A phenylalanine at the end of a helix, followed by a second in the adjoining loop, marked the binding site on the target, a PrtN family pyocin activator from Roseobacteraceae. Acidic residues flanked this aromatic pair, and another helix offered an adjacent surface. The binder was a nanobody of 121 residues, numbered here sequentially rather than by an antibody convention. All structures described below, and all gains, losses and unchanged outcomes, were estimated by computation rather than measured.

Target sequence: MQTIFMLMGRYDARVMVPLEAVRQDFFPELSLNLLKTKTDSGEIPLVVTRLGSSQKSGRMVHVKDLADFLDEQVKKARTEARRKAA

Starting nanobody: EVQLVESGGGLVQAGGFLRLSCELRGSTSDIYAMAWFRQAPGKEREFVAGMLGRTAYAEFVKGRFTISRDNAKSTVYLQMSSLKPEDTAIYFCARINVPLLTTEPELYPYWGRGTQVTVSS

The two are predicted to dock like this:
Amino acid sequence: MQTIFMLMGRYDARVMVPLEAVRQDFFPELSLNLLKTKTDSGEIPLVVTRLGSSQKSGRMVHVKDLADFLDEQVKKARTEARRKAA
Amino acid sequence: EVQLVESGGGLVQAGGFLRLSCELRGSTSDIYAMAWFRQAPGKEREFVAGMLGRTAYAEFVKGRFTISRDNAKSTVYLQMSSLKPEDTAIYFCARINVPLLTTEPELYPYWGRGTQVTVSS
């Protein structure tokens, strides 16, 4: 029912997942570099965390933040679908 | 705006095959999911198959249908095999411009006009 529970099943109950895993599942048309750019700029309002201080540190997504992002996308979709039906 | 155009429907005998096509026309986002739905007379639209990074299928498909895409042609396909009379319906292509695949037809803002599939006994 809730998004967080579905994500826990998908990601084997991990709390943090690599951005590339999120890309493969939800943004397959974007390159990883483009996804980094769009999340860094806020164009895609998905919270991304770096582990460590270097530019080469892996980018990770907290599963709770991913669930929140997806729930907001559902709200956007309902609004758009309602508008198109009117 | 986005326009979805289905083709490939027709009359086929039970056990036969069809390939449905859904061509996307107009400007598009790189962030989207696509799905096929069907609607038999007197019934609600029901999810058949969809794709976002992974594919998903309704239980009644039981391995008989395969969704795929050709990005060069901006086209999504539904390959249908082992067709049954129960598969008779209008098949619709649907698109949602968020990164979420859903079986709820009310969440899809973009629909094609549908293509009729008729499976005779």
């Amino acid at each position: 029912m809730q998004t967080i529970f579905m994500l826990m099943g998908r990601y084997d109950a991990r709390v943090m997942v690599p951005l590339e895993a999120v890309r493969q599942d939800f943004f397959p048309e974007l390159s990883l570099n483009l996804l980094k750019t769009k999340t860094d700029s806020g164009e895609i309002p998905l919270v991304v965390t770096r582990l460590g201080s270097s530019q080469k540190s892996g980018r990770m997504v907290h599963v709770k933040d991913l669930a929140d992002f997806l729930d907001e996308q559902v709200k956007k979709a309902r609004t758009e679908a309602r508008r198109k039906a009117a | 705006e986005v326009q979805l155009v289905e083709s490939g429907g027709g009359l086929v005998q039970a056990g036969g095959f069809l390939r449905l096509s859904c061509e996307l026309r107009g400007s598009t986002s790189d962030i989207y999911a696509m799905a096929w739905f069907r609607q038999a007379p007197g019934k609600e639209r029901e999810f058949v198959a969809g794709m976002l990074g992974r594919t998903a299928y309704a239980e009644f498909v039981k391995g008989r249908f395969t969704i795929s895409r050709d990005n060069a042609k901006s086209t999504v396909y539904l390959q249908m095999s082992s067709l049954k009379p129960e598969d008779t319906a209008i098949y619709f292509c649907a698109r949602i411009n968020v990164p979420l695949l859903t079986t709820e037809p009310e969440l899809y803002p973009y629909w094609g006009r549908g293509t009729q599939v008729t499976v005779s006994s």

In the starting model, the nanobody's CDR1 lay against the target loop from Phe27 to Leu30, and its framework Arg69 formed a salt bridge with target Glu29. CDR2 met target Asp25 and Phe26, while CDR3 ran along the target helix from Phe69 to Lys84. Substituted residues below always belong to the nanobody, and the partners they contact to the target.

The first step combined Gly53 to Lys, Pro99 to Asp and Tyr108 to Val, and ranked far worse than the start. Gly53 in CDR2 had made a backbone hydrogen bond with Asp25, and Pro99 in CDR3 had nestled against Phe26, Phe27, Phe69 and Gln73. The variant could not be placed reliably. A carboxylate among aromatic rings was a plausible cause, though its effect was not isolated.

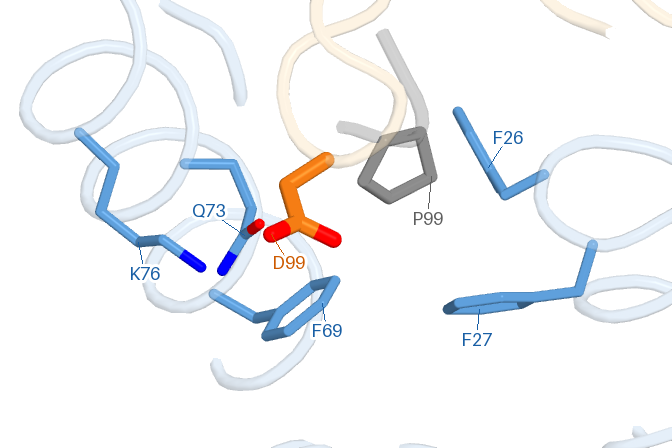
Pro99 to Asp, overlaid on the earlier pose near target Phe26, Phe27 and Phe69, with the old side chain gray, the new one orange and the target blue. Here and below, any dashes link polar atoms that lie close in one sampled model; a bond that most other predictions lack is treated as absent in the text.

Asp30 to Met with Leu107 to Glu was strongly disfavored by the calculation. Asp30 in CDR1 had touched Leu30, and Leu107 in CDR3 had rested on Ala77 and Arg78. No dependable binding mode emerged. Glutamate might pair with an arginine, but it would also strip nonpolar cover from the helix.

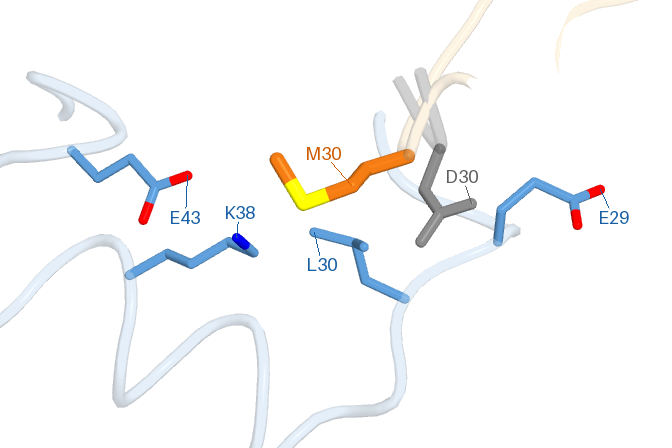
Asp30 to Met, overlaid on the earlier pose near target Glu29 and Leu30.

With Ile31 to Phe and Tyr110 to Asn, predicted affinity fell. Ile31 had fitted among Phe27, Leu30 and Ile44, while Tyr110 had hydrogen-bonded to Glu80 and leaned on Lys84. The new pose was uncertain, but a ring may have crowded the first site, or the short amide failed to reach the second.

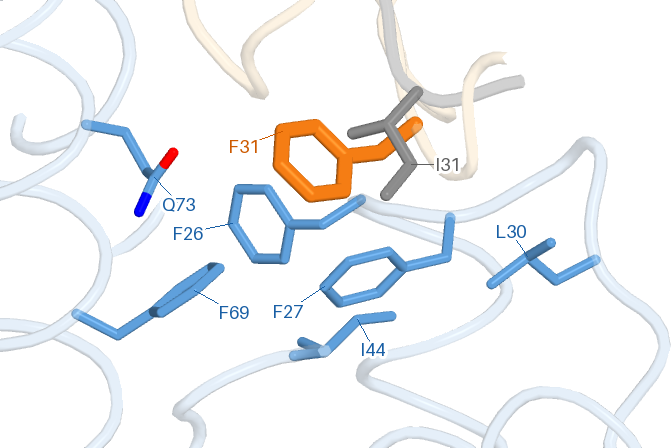
Ile31 to Phe beside target Phe27, Leu30 and Ile44.

Ile31 to Leu, Leu52 to Val and Leu107 to Ser together ranked far worse. The original side chains had covered the Phe27 patch, Asp25 and Phe26, and Ala77 and Arg78, respectively. Reshaping one and shortening the others probably eroded packing, although the model was too uncertain to show where.

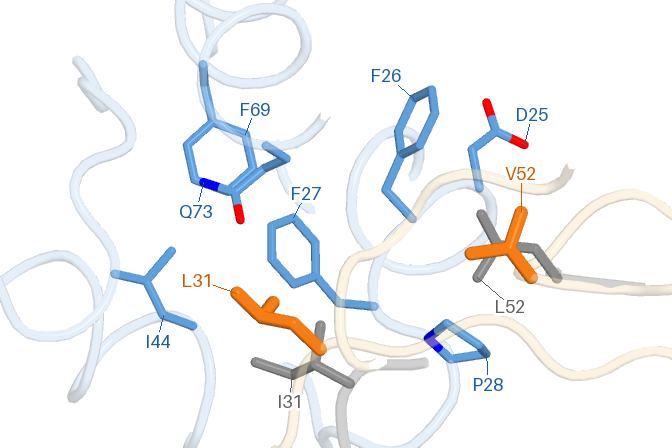
Ile31 to Leu and Leu52 to Val near target Asp25, Phe26, Phe27 and Ile44.

Tyr108 to His alone was predicted to destabilize the complex greatly. Tyr108 had only grazed Ala81, and the variant had no reliable pose, so the contacts did not explain the result. The tyrosine may have supported the shape of CDR3.

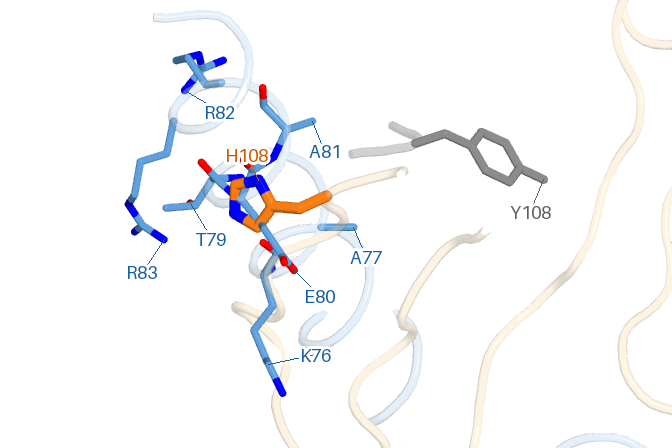
Tyr108 to His, overlaid on the earlier pose near target Glu80 and Ala81.

The calculation disfavored Leu52 to Met, Leu100 to Phe and Pro109 to Met in combination. The replaced residues had contacted Asp25 and Phe26, Val74, and Glu80, Ala81 and Lys84, respectively. All remained nonpolar, yet the complex was poorly defined, suggesting that shape mattered as well as hydrophobicity.

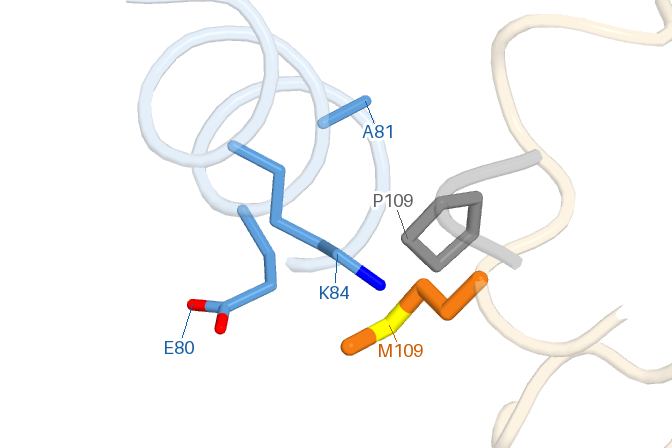
Pro109 to Met beside target Glu80, Ala81 and Lys84.

Predicted affinity fell sharply after Tyr32 to Arg and Gly53 to Ser. Tyr32 had lain against Glu29, but no trustworthy pose supported a salt bridge in its place. Losing the ring may have been costly, as may adding a side chain where Gly53 approached the backbone of Asp25.

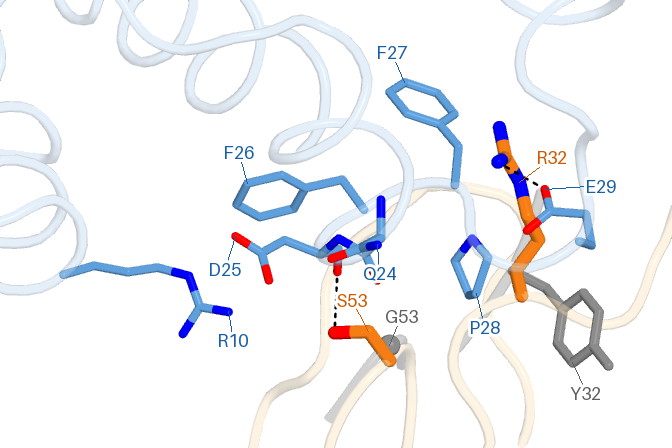
Tyr32 to Arg and Gly53 to Ser near target Asp25 and Glu29.

Asp30 to Arg ranked better, and became the best design so far. The arginine kept the contact with Leu30 and extended it to Glu29, whose hydrogen bond shifted from the nanobody's Asn71 to its Tyr32. No salt bridge appeared at position 30, but exchanging a negative charge for a positive one probably suited this acidic loop.

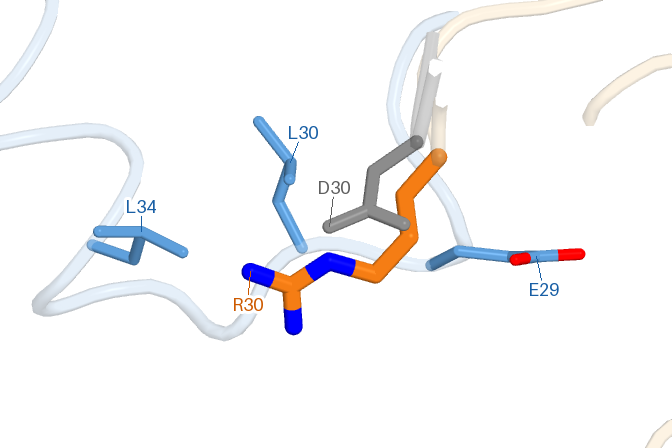
Asp30 to Arg beside target Glu29, Leu30 and Leu34.

On that background, Arg54 to Leu with Val98 to Leu was favored by the calculation, and both were carried forward. Arg54 had formed a salt bridge with Asp25 but sat close to the like charge of Arg10. Leu54 instead packed against Asp25 and Phe26 and made a backbone hydrogen bond with Asp25. In CDR3, position 98 moved from Gln73 to Lys76 and Ala77, and Leu100 gained contact with Gln73, while Ile96 and Pro109 loosened their hold on the helix. Relief of repulsion and better packing could each have contributed.

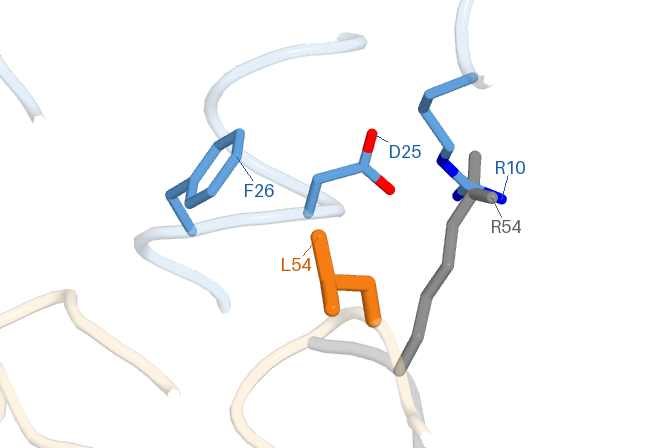
Arg54 to Leu beside target Arg10, Asp25 and Phe26.

Leu98 to Ile then ranked far worse than the best design so far. Isoleucine left Lys76 and Ala77 for Gln73, the former partner of valine, while Leu100 lost Gln73 and Leu107 lost Ala77. Valine and isoleucine both branch next to the backbone, so leucine's more distant branch apparently fitted this stretch of helix better.

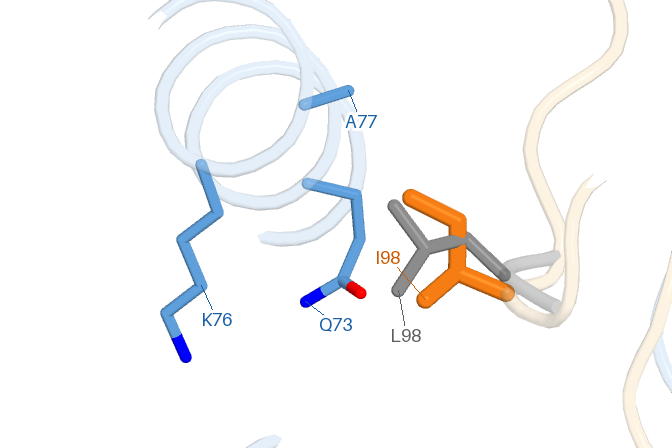
Leu98 to Ile beside target Gln73, Lys76 and Ala77.

Leu54 to Ile with Ile96 to Val was predicted to destabilize the complex markedly. Ile54 preserved the backbone bond with Asp25 but touched Arg10 instead of Phe26, and Val96 lost an already faint contact with Ala77. Reduced cover of Phe26 was a possible explanation, though the substitutions were not separated.

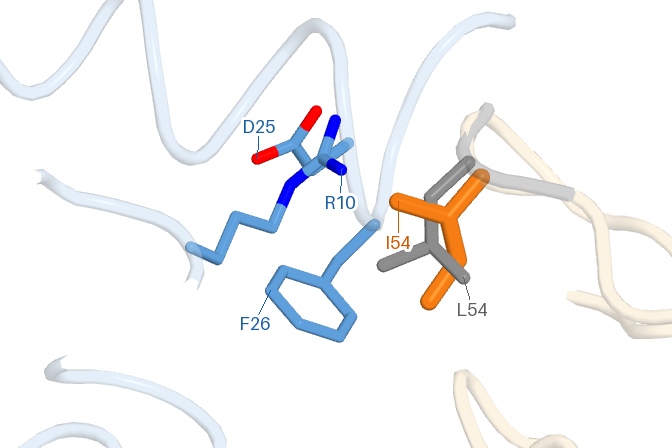
Leu54 to Ile beside target Arg10, Asp25 and Phe26.

Pro109 to Asp lowered predicted affinity. Proline had by now only brushed Lys84, whereas aspartate formed a salt bridge with it. Such peripheral ion pairs compete with water, and this one may not have repaid the loss of proline's rigidity.

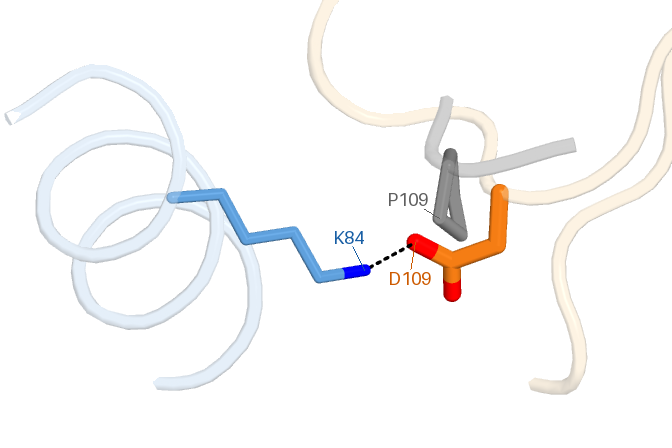
Pro109 to Asp beside target Lys84.

The step combining Tyr32 to Asn, Gly53 to His and Pro99 to Ala ranked far worse. It removed the ring against Glu29, added bulk at the backbone contact with Asp25 and shrank the residue facing the phenylalanines. With no credible pose, the loss could not be assigned to any one change.

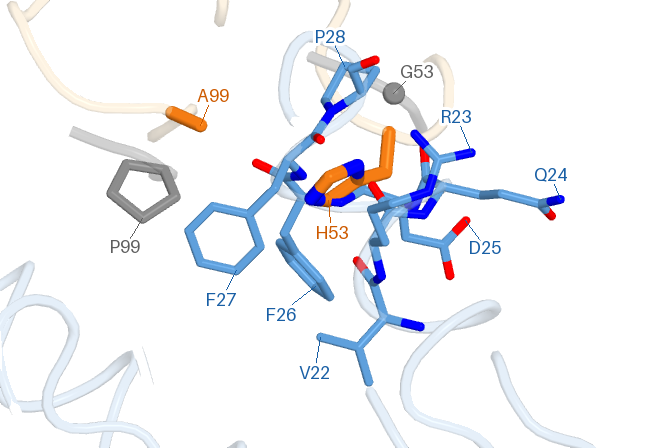
Gly53 to His and Pro99 to Ala, overlaid on the earlier pose near target Asp25, Phe26 and Phe27.

Tyr32 to Arg, Leu98 to Thr and Glu106 to Asp were together heavily disfavored by the calculation. Tyr32 had bonded to Glu29, Leu98 had covered Lys76 and Ala77, and Glu106 had scarcely reached Ala81. The new contacts were unresolved, but threonine shares the early branching of isoleucine, which had already fared poorly at position 98.

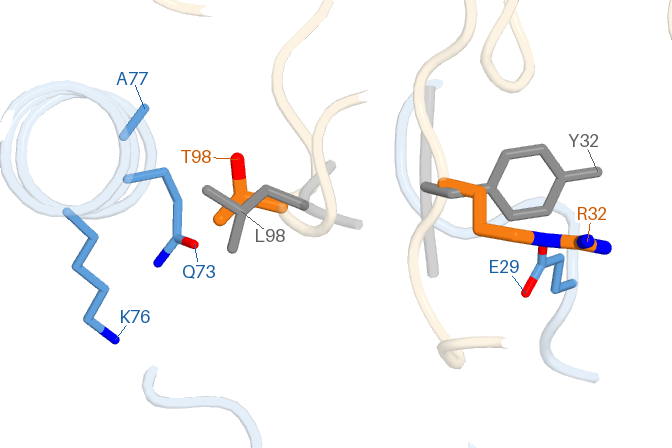
Tyr32 to Arg and Leu98 to Thr near target Glu29, Lys76 and Ala77.

Predicted affinity rose with Tyr32 to Phe, Leu52 to Ile and Leu100 to Ile, giving a new best design so far. Phe32 still lay against Glu29 without the hydrogen bond, suggesting that the hydroxyl was dispensable. Ile52 retained Phe26, and Ile100 retained Gln73 and Val74. Since no new partners appeared, the contacts left the gain unexplained.

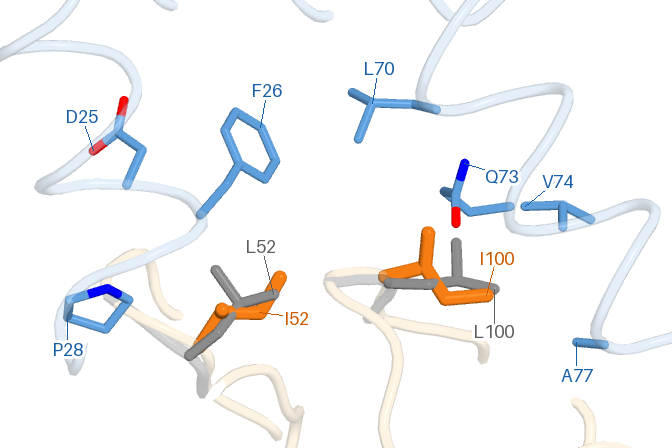
Leu52 to Ile and Leu100 to Ile near target Phe26, Gln73 and Val74.

Ile100 to Thr, made on that design, ranked worse. Threonine still touched Val74 but lost Gln73, which Leu98 picked up. The smaller, more polar side chain probably covered the helix less effectively.

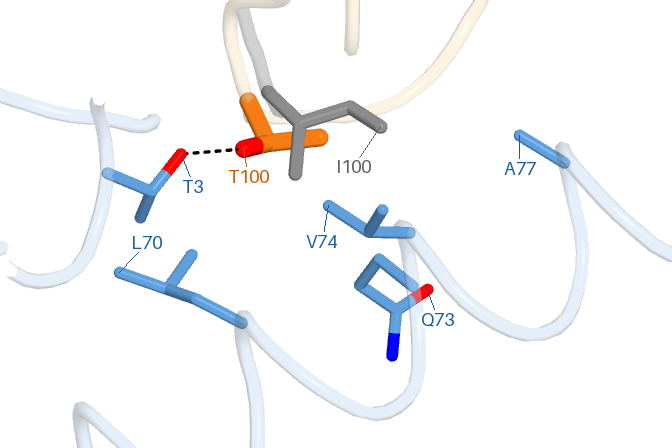
Ile100 to Thr beside target Gln73 and Val74.

For Thr102 to Val, the calculation predicted a large destabilization of the complex. Threonine had made no persistent contact, whereas valine reached Val74, Pro99 and Ile100 gained Leu70, and Leu98 gained Gln73. However, Ile31 lost Leu30 and Ile44, and Ile100 lost Gln73. The new CDR3 contacts seemed to come at the expense of CDR1's seating.

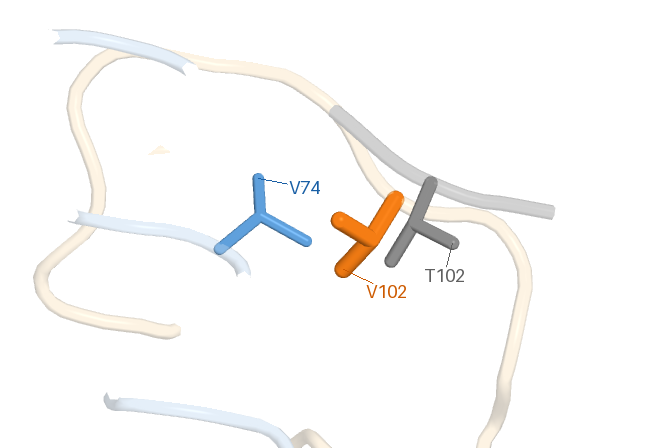
Thr102 to Val beside target Val74.

The best design overall therefore carried Asp30 to Arg, Tyr32 to Phe, Leu52 to Ile, Arg54 to Leu, Val98 to Leu and Leu100 to Ile. It ranked far better than the start, and its interface was predicted with confidence.

Final nanobody: EVQLVESGGGLVQAGGFLRLSCELRGSTSRIFAMAWFRQAPGKEREFVAGMIGLTAYAEFVKGRFTISRDNAKSTVYLQMSSLKPEDTAIYFCARINLPILTTEPELYPYWGRGTQVTVSS

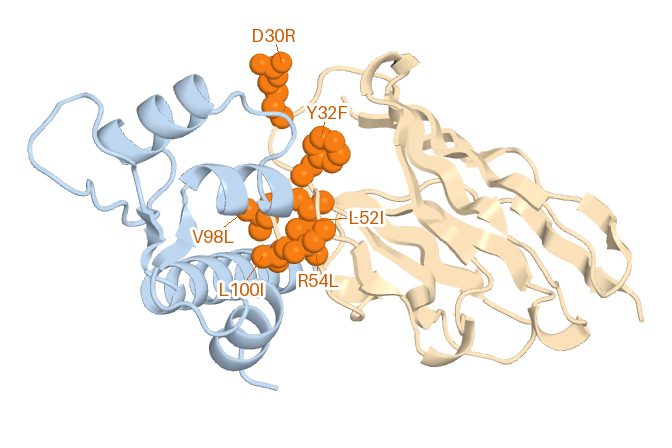
The final complex, with the target pale blue, the nanobody pale orange and the substituted side chains as orange spheres.

The predictions favored a closely fitted, largely nonpolar surface around target Phe26 and Phe27, supplied by the nanobody's Ile31, Ile52, Leu54 and Pro99. Along the target helix, they favored leucine at position 98 against Lys76 and Ala77, an aliphatic residue at 100 against Gln73 and Val74, and Leu107 against Ala77 and Arg78. Near target Glu29, arginine was preferred to aspartate at 30, and every improved design kept an aromatic ring at 32. Backbone bonds from Gly53 and Leu54 to target Asp25 completed the interface, with salt bridges from Arg69 to target Glu29 and from Glu104 to target Arg78.

The calculations argued against early branching at nanobody position 98, threonine at 100, aspartate at 109, histidine at 108 and valine at 102. Replacing Ile31, Gly53, Pro99 or Leu107, or keeping a positive charge at 54 beside target Arg10, also looked unfavorable, although that evidence came only from combined substitutions.